The nanobody covered a patch of β-strands and neighbouring loops on a YtkA-like domain-containing protein from Alkalicoccobacillus, a surface where acidic side chains lay among histidines, arginines and a few hydrophobic residues. All structures described here were predicted, and every effect on binding came from a calculation on the interface, with no experiment behind it.

Target sequence: MIVMKRNAYSLSLLLASTFLVLSACNSEQDAQMPVAEIIEVDIDIPESSPANETLSIPVQVTQGEEPVDDARDVVIEIWEYQDRENGSLEEAELQSDGIYQIEHEFGTDGIYLVQAHVTARDMHSMPTKPIIIGDVSEDDINAFNEAGGASSEEQGESNHHH

Starting nanobody: QVQLQESGGGLVQAGGSLRLSCAASGRTFRRLTMGWFRQAPGKEREFVAAINPFGRSTYDADSVKGRFAISRDNAKNTVYLQMNSLKPEDTAVYYCAALRIPLLPPDPDEYDYWGQGTQVTVSS

Co-folded model of the target and the binder:
Amino acid sequence: MIVMKRNAYSLSLLLASTFLVLSACNSEQDAQMPVAEIIEVDIDIPESSPANETLSIPVQVTQGEEPVDDARDVVIEIWEYQDRENGSLEEAELQSDGIYQIEHEFGTDGIYLVQAHVTARDMHSMPTKPIIIGDVSEDDINAFNEAGGASSEEQGESNHHH
Amino acid sequence: QVQLQESGGGLVQAGGSLRLSCAASGRTFRRLTMGWFRQAPGKEREFVAAINPFGRSTYDADSVKGRFAISRDNAKNTVYLQMNSLKPEDTAVYYCAALRIPLLPPDPDEYDYWGQGTQVTVSS
């Protein structure tokens, strides 16, 4: 008999999880990990939005399938492409179920980067997503993508510091 | 470019208190994570505490939790370490450190800027 079913069971699953496990269609992923799972951070924003509107920017933090409601810190950095020094930092507040959220208004048309800086479970994660605000030419969008998109900006516009 | 200068170290009896200060130069203090580290002779540099750019989220090492408190005053470009219930084991050079990324890492290798250190000596 399978003691473990999907992650629906409480901490008793941990006691029964000695390998029972991974039988049938009800597996417990956490029972098979010899090392704590990394945190995962997802920034839930659209690909584009109008300028001069307030946009909710929810950031979901999980470890395995479990929400992380006790992150030490979640800070959202927002900057216009190639202008990171003038970007904003905003603290995100826990709403529920591992979702930390800010409200942000983008004041001018452009390509923006949104990076979540999350410290939780003695780990940290810094995913970055782009968002197109207002009217941006296809030439500018293509140039951004050809330069590597959001990845080009994760170290890009800062002055050299030692 | 950030320069950091610690002050407030000295000799104190066990059970006593000290407050360390770290003055930061530069325009970007409010974007920095600030941290305190310490190093006793013959030991590696050890994480003590960190505080986010806003002064609201903190991370304290287990060895100092409940006894030490990090804080900052962004109007004065200064970070503080309040040290209470001091023990001889707290004797070390204390370093202020800064990071341009708003994380709270305990790993000293993640910090970009360092002060010169201030000696704290706790007598029995």

At the start, R31 in the binder's CDR1 formed a salt bridge with target E77. CDR2 lay across target R72, D73, V75 and L89 to E91, while CDR3 reached over target H117, T119, H124 and M126. Each step made a mutation in the reference, meaning the best design up to that point, and was judged against it.

The first step was L103G in CDR3, where the leucine had rested against target H117, V118, H124 and M126. The modelled interface improved, and this design became the reference. The glycine only grazed target D73, T119 and H124, but the binder shifted, and the backbone of its P102 gained a hydrogen bond to target H124. Less bulk and a more flexible backbone may have let the loop settle more favorably on the strands.

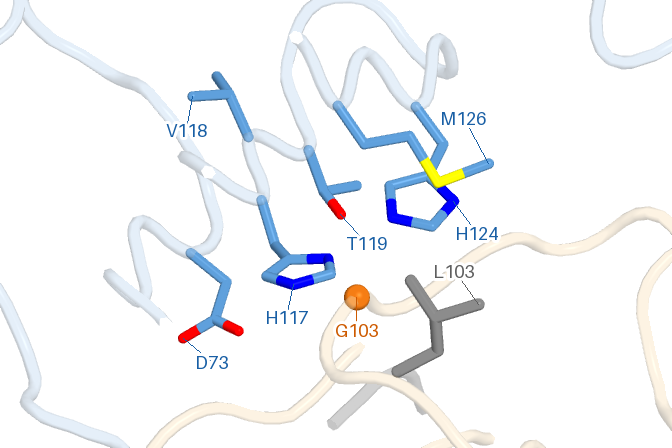
L103G is shown near target H117, V118, H124 and M126, with the old side chain gray, the new residue orange and target residues blue. In every panel, a dashed line is a polar contact in that particular model; the text counts only contacts that most of the models share.

I101F changed a nearby CDR3 residue that lay against target H117 and M126. The design ranked better, so F101 was carried forward. The phenylalanine kept both contacts and also reached target R84. Its longer, flat side chain probably covered more of this patch, and an aromatic ring can pair well with the charged end of an arginine.

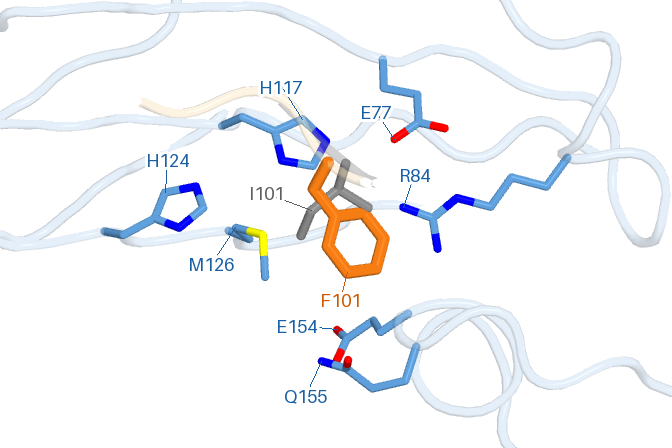
I101F is shown with target residues including R84, H117 and M126.

In CDR1, T33S removed a methyl group from a threonine that had no lasting contact with the target. The mutation was expected to help and joined the reference. The serine made no steady contact either, but binder Y59 and P106 both gained packing against target D122. The benefit therefore seemed indirect, perhaps a small adjustment in how the binder's loops sat together.

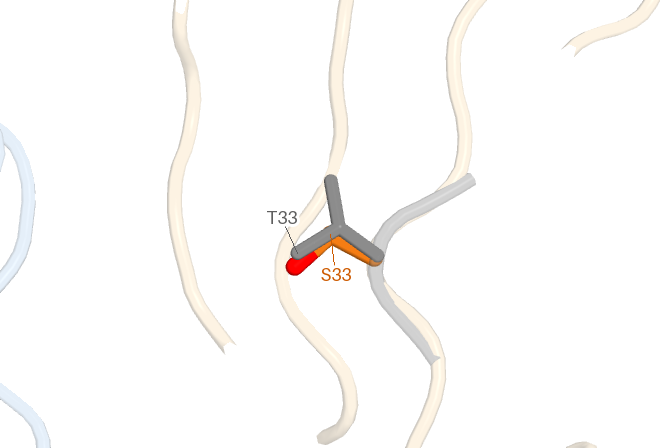
T33S is shown with no target residue close enough to be drawn.

P106Y replaced the CDR3 proline that now leaned on target D122. By the model, this variant was less likely to bind, and the proline stayed. The tyrosine still touched D122, and the backbone of binder L104 gained a hydrogen bond to target R72, but binder Y59 lost both its hydrogen bond and its packing with D122. The new ring may have crowded Y59 away from their shared partner.

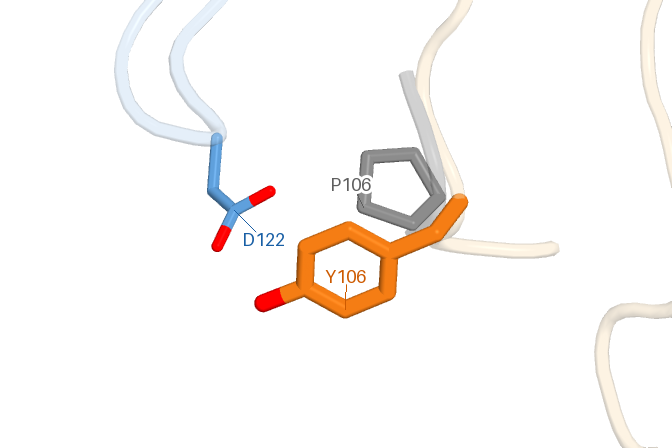
P106Y is shown beside target D122.

F101L put an aliphatic side chain in place of the CDR3 ring that contacted target R84, H117 and M126. The modelled interface deteriorated, so F101 was retained. Leucine kept H117 and M126 but missed R84, as isoleucine had. Elsewhere, binder S57 gained a hydrogen bond to the backbone of target R72, while binder K65 came close to that arginine's like charge and Y59 lost its packing on target D122. The results at this position suggested that the ring's reach to R84 mattered.

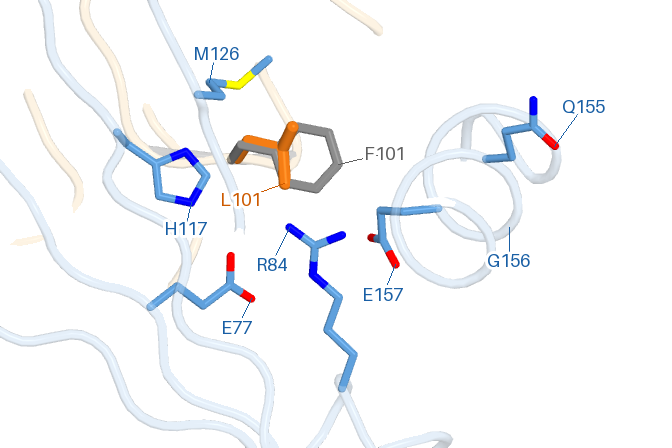
F101L is shown with target E77, R84, H117 and M126 among its neighbours.

S57I altered a CDR2 serine that sat against target D73 and hydrogen-bonded to it. It ranked worse and was dropped. The isoleucine lay against target R72 instead, binder N52 lost its packing on D73, and binder E110 lost its hydrogen bond to target H124. A bulky, branched hydrophobe probably fitted poorly beside the aspartate.

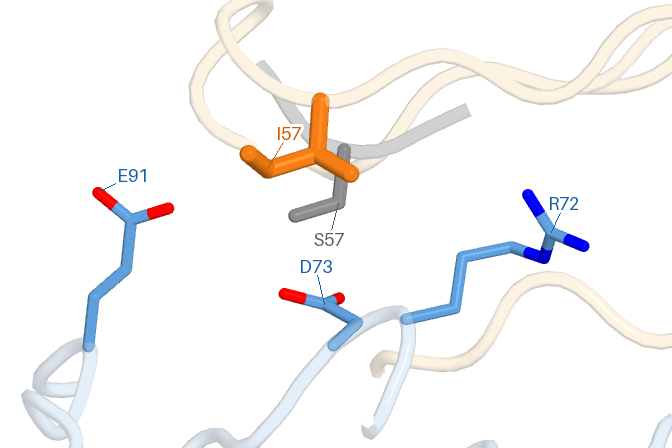
S57I is shown with target R72, D73 and E91.

S57A took the hydroxyl off the same serine, the group suited to bonding with target D73. The ranking hardly moved, and the reference kept S57. Alanine still nestled against D73 without the hydrogen bond. That bond thus appeared dispensable, which pointed to size as the likelier problem with isoleucine.

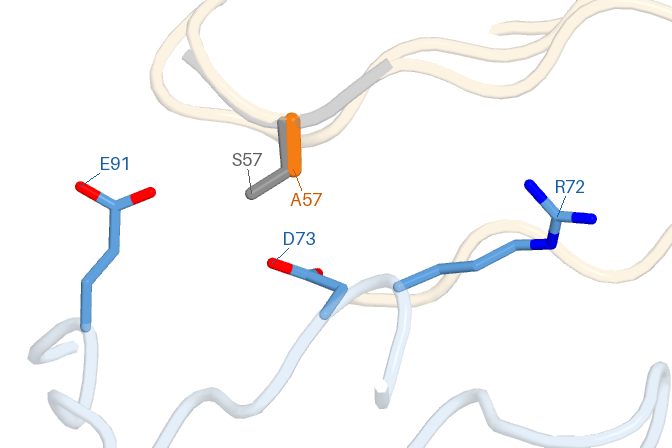
S57A is shown beside target R72, D73 and E91.

L99Q introduced an amide at a CDR3 position where leucine only brushed target H124. The design ranked far worse and was set aside. Glutamine found no steady target contact, and the binder shifted: its Y59 left target D122 for a hydrogen bond to target D73, and its S57 lost packing on D73. The leucine may have supported the loop's shape from within the binder, a role that a polar side chain would fill poorly.

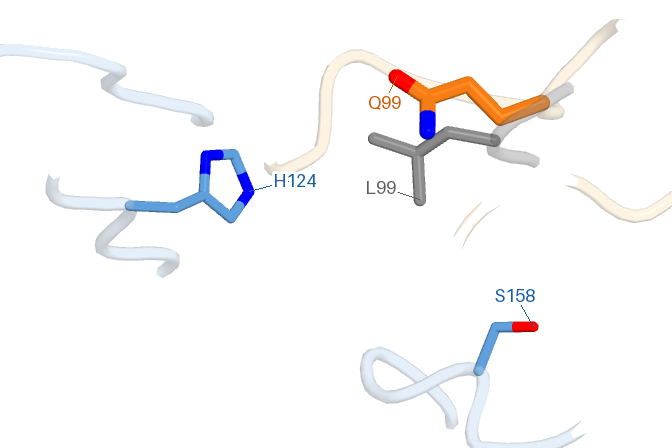
L99Q is shown with target H124 and S158.

R56Y exchanged the CDR2 arginine that lay along target E91 and formed a salt bridge with it. This was expected to hurt binding, and the arginine remained. Tyrosine preserved the packing but could not supply the charge. With no other contacts changed, the missing salt bridge was the likely cause.

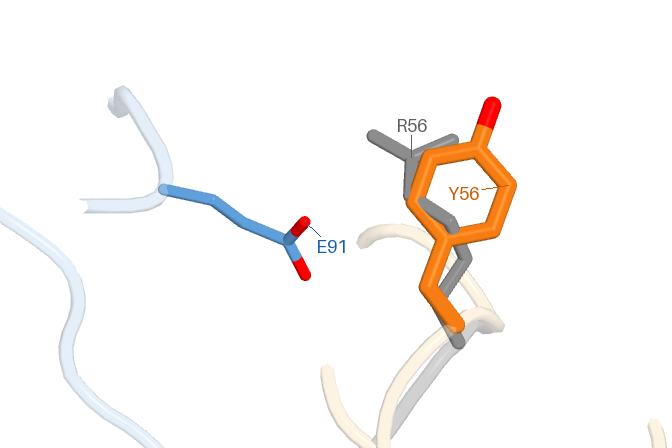
R56Y is shown next to target E91.

R100F replaced a CDR3 arginine that donated a hydrogen bond to the backbone of target E157, in a loop near the end of the chain. The model made the variant less likely to bind, leaving the reference unchanged. The phenylalanine merely skimmed E157, although binder F101 gained packing there. That gain apparently did not repay the loss of a hydrogen bond and a positive charge near an acidic stretch.

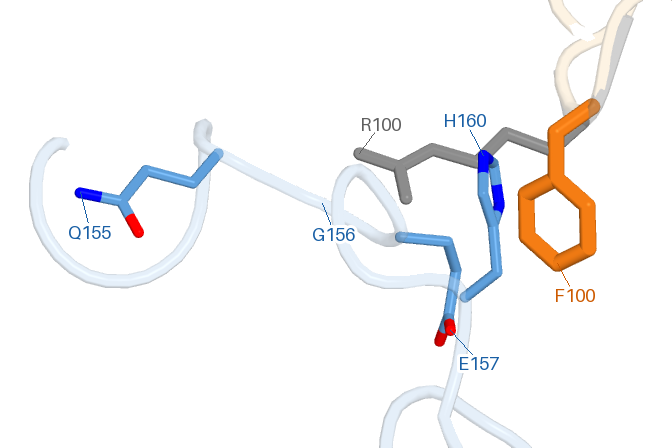
R100F is shown with target Q155, G156, E157 and H160.

L99T placed a small, branched polar residue where the CDR3 leucine lightly touched target H124. The modelled interface deteriorated sharply, and L99 stayed. Threonine held no steady target contact, and binder P106 came away from target D122, though new hydrogen bonds linked binder S57 to the backbone of target R72 and the binder's P102 backbone to target H117. These contacts did not explain so large a loss. As with glutamine, weaker hydrophobic support for CDR3 was a plausible reason.

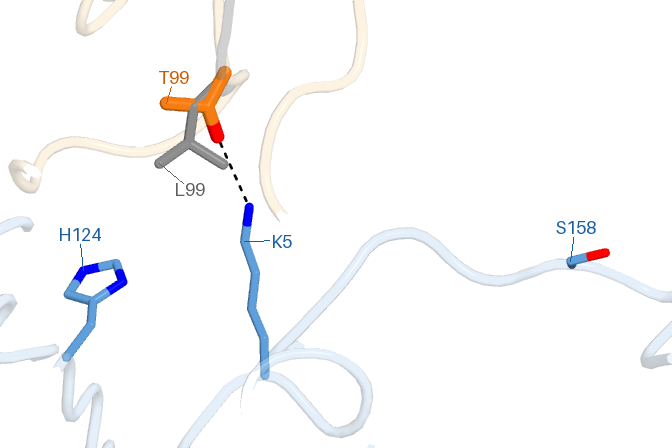
L99T is shown with target K5, H124 and S158.

F54T swapped out the CDR2 ring that spread over target V75, L89, E90 and E91. The result ranked worse and was not kept. Threonine made a hydrogen bond to E91 but gave up that packing. The binder also lost the R56 salt bridge to target E91, the Y59 packing on target D122 and the E110 bond to target H124, and its R31 approached the like charge of target R84. The ring probably both covered hydrophobic surface and steadied the wider interface.

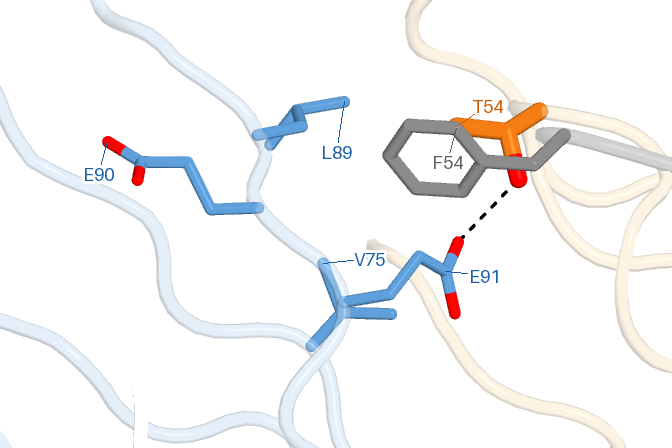
F54T is shown against target V75, L89, E90 and E91.

P102Y changed the CDR3 proline that sat on target V75, L89 and H117 and bonded through its backbone to target H124. By the model, the variant was far less likely to bind, so it was discarded. The binder could not be placed reliably, leaving no new contacts to interpret. Tyrosine may have been too large for the site, or the loop may have needed proline's rigidity.

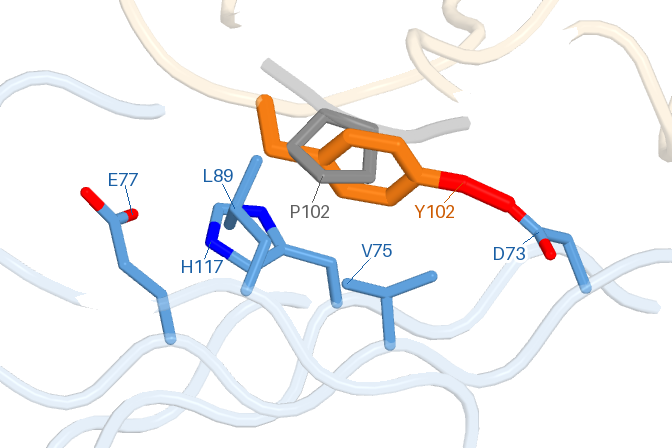
P102Y is shown with target D73, V75, E77, L89 and H117.

P102R put a long, charged side chain at the same position, amid target V75, L89 and H117. It ranked far worse, and the proline was kept. Here too the prediction settled on no dependable arrangement. Since an aromatic and a basic residue fared alike, the lost compactness or backbone constraint seemed more important than charge.

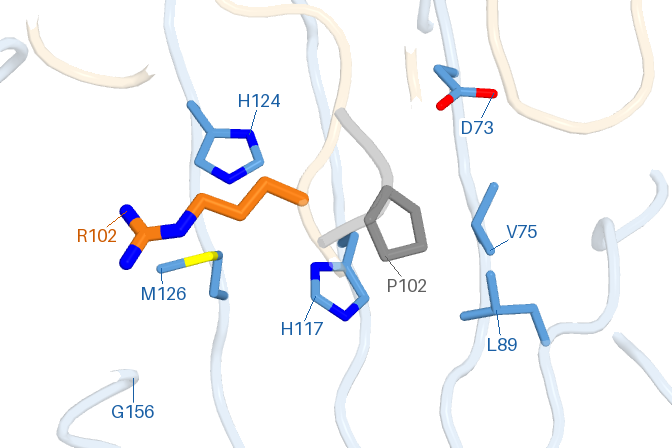
P102R is shown with target residues including V75, L89, H117 and H124.

D109S removed a negative charge from a CDR3 position with no persistent target contact. The modelled interface was essentially unchanged, and D109 remained in the reference. Serine did not engage the target either, consistent with a position that contributed little to the interface.

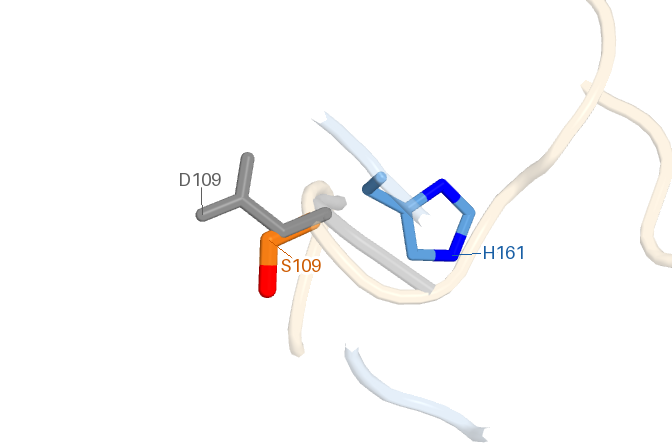
D109S is shown near target H161.

L104G stripped the side chain from a CDR3 leucine that lay against target R72, D73 and T119 and made a backbone hydrogen bond to T119. The mutation was expected to hurt badly and was rejected. Glycine kept none of these contacts, not even the backbone bond. Binder N52 and S57 lost their packing on target D73, and binder Y59 moved its hydrogen bond from target D122 to D73. The leucine probably anchored this part of the loop, in contrast to neighbouring position 103, where glycine had been favored.

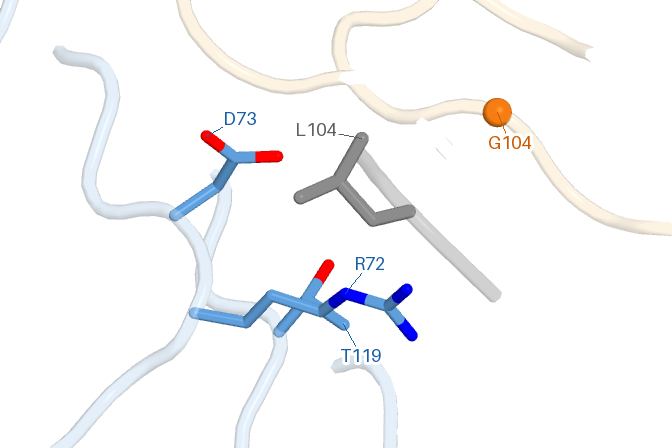
L104G is shown with target R72, D73 and T119.

The best design overall was T33S+I101F+L103G. It ranked far better than the starting nanobody, and its interface was predicted with confidence.

Final nanobody: QVQLQESGGGLVQAGGSLRLSCAASGRTFRRLSMGWFRQAPGKEREFVAAINPFGRSTYDADSVKGRFAISRDNAKNTVYLQMNSLKPEDTAVYYCAALRFPGLPPDPDEYDYWGQGTQVTVSS

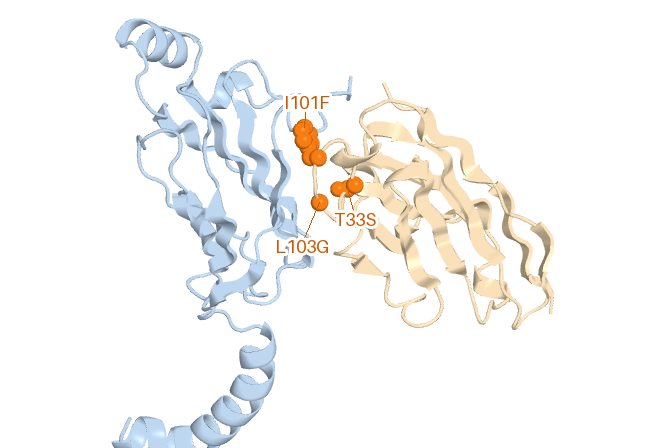
The whole final complex is shown with the target pale blue, the binder pale orange and the residues changed by T33S+I101F+L103G as orange spheres.

On this target, the predictions favored a binder with closely fitted hydrophobic contacts: an aromatic F54 over target V75 and L89, a compact P102 against target V75, L89 and H117, an aromatic F101 spanning target R84, H117 and M126, and L104 against target R72, D73 and T119. Around these, they favored arginine at binder positions 56 and 100, facing target E91 and the E157 backbone. Binder R31, N52, Y59 and E110 supplied further polar contacts, though none was tested by mutation.

The predictions also favored residues that appeared to let the loops sit well: glycine at binder position 103, serine at 33, serine or alanine at 57, proline at 106 and leucine at 99. They weighed most heavily against large replacements for P102, removal of the L104 side chain, and polar residues at 99, however little that position touched the target. Added bulk at 57 or 106, loss of the ring at 54 or 101, and aromatic replacements for R56 or R100 were also disfavored.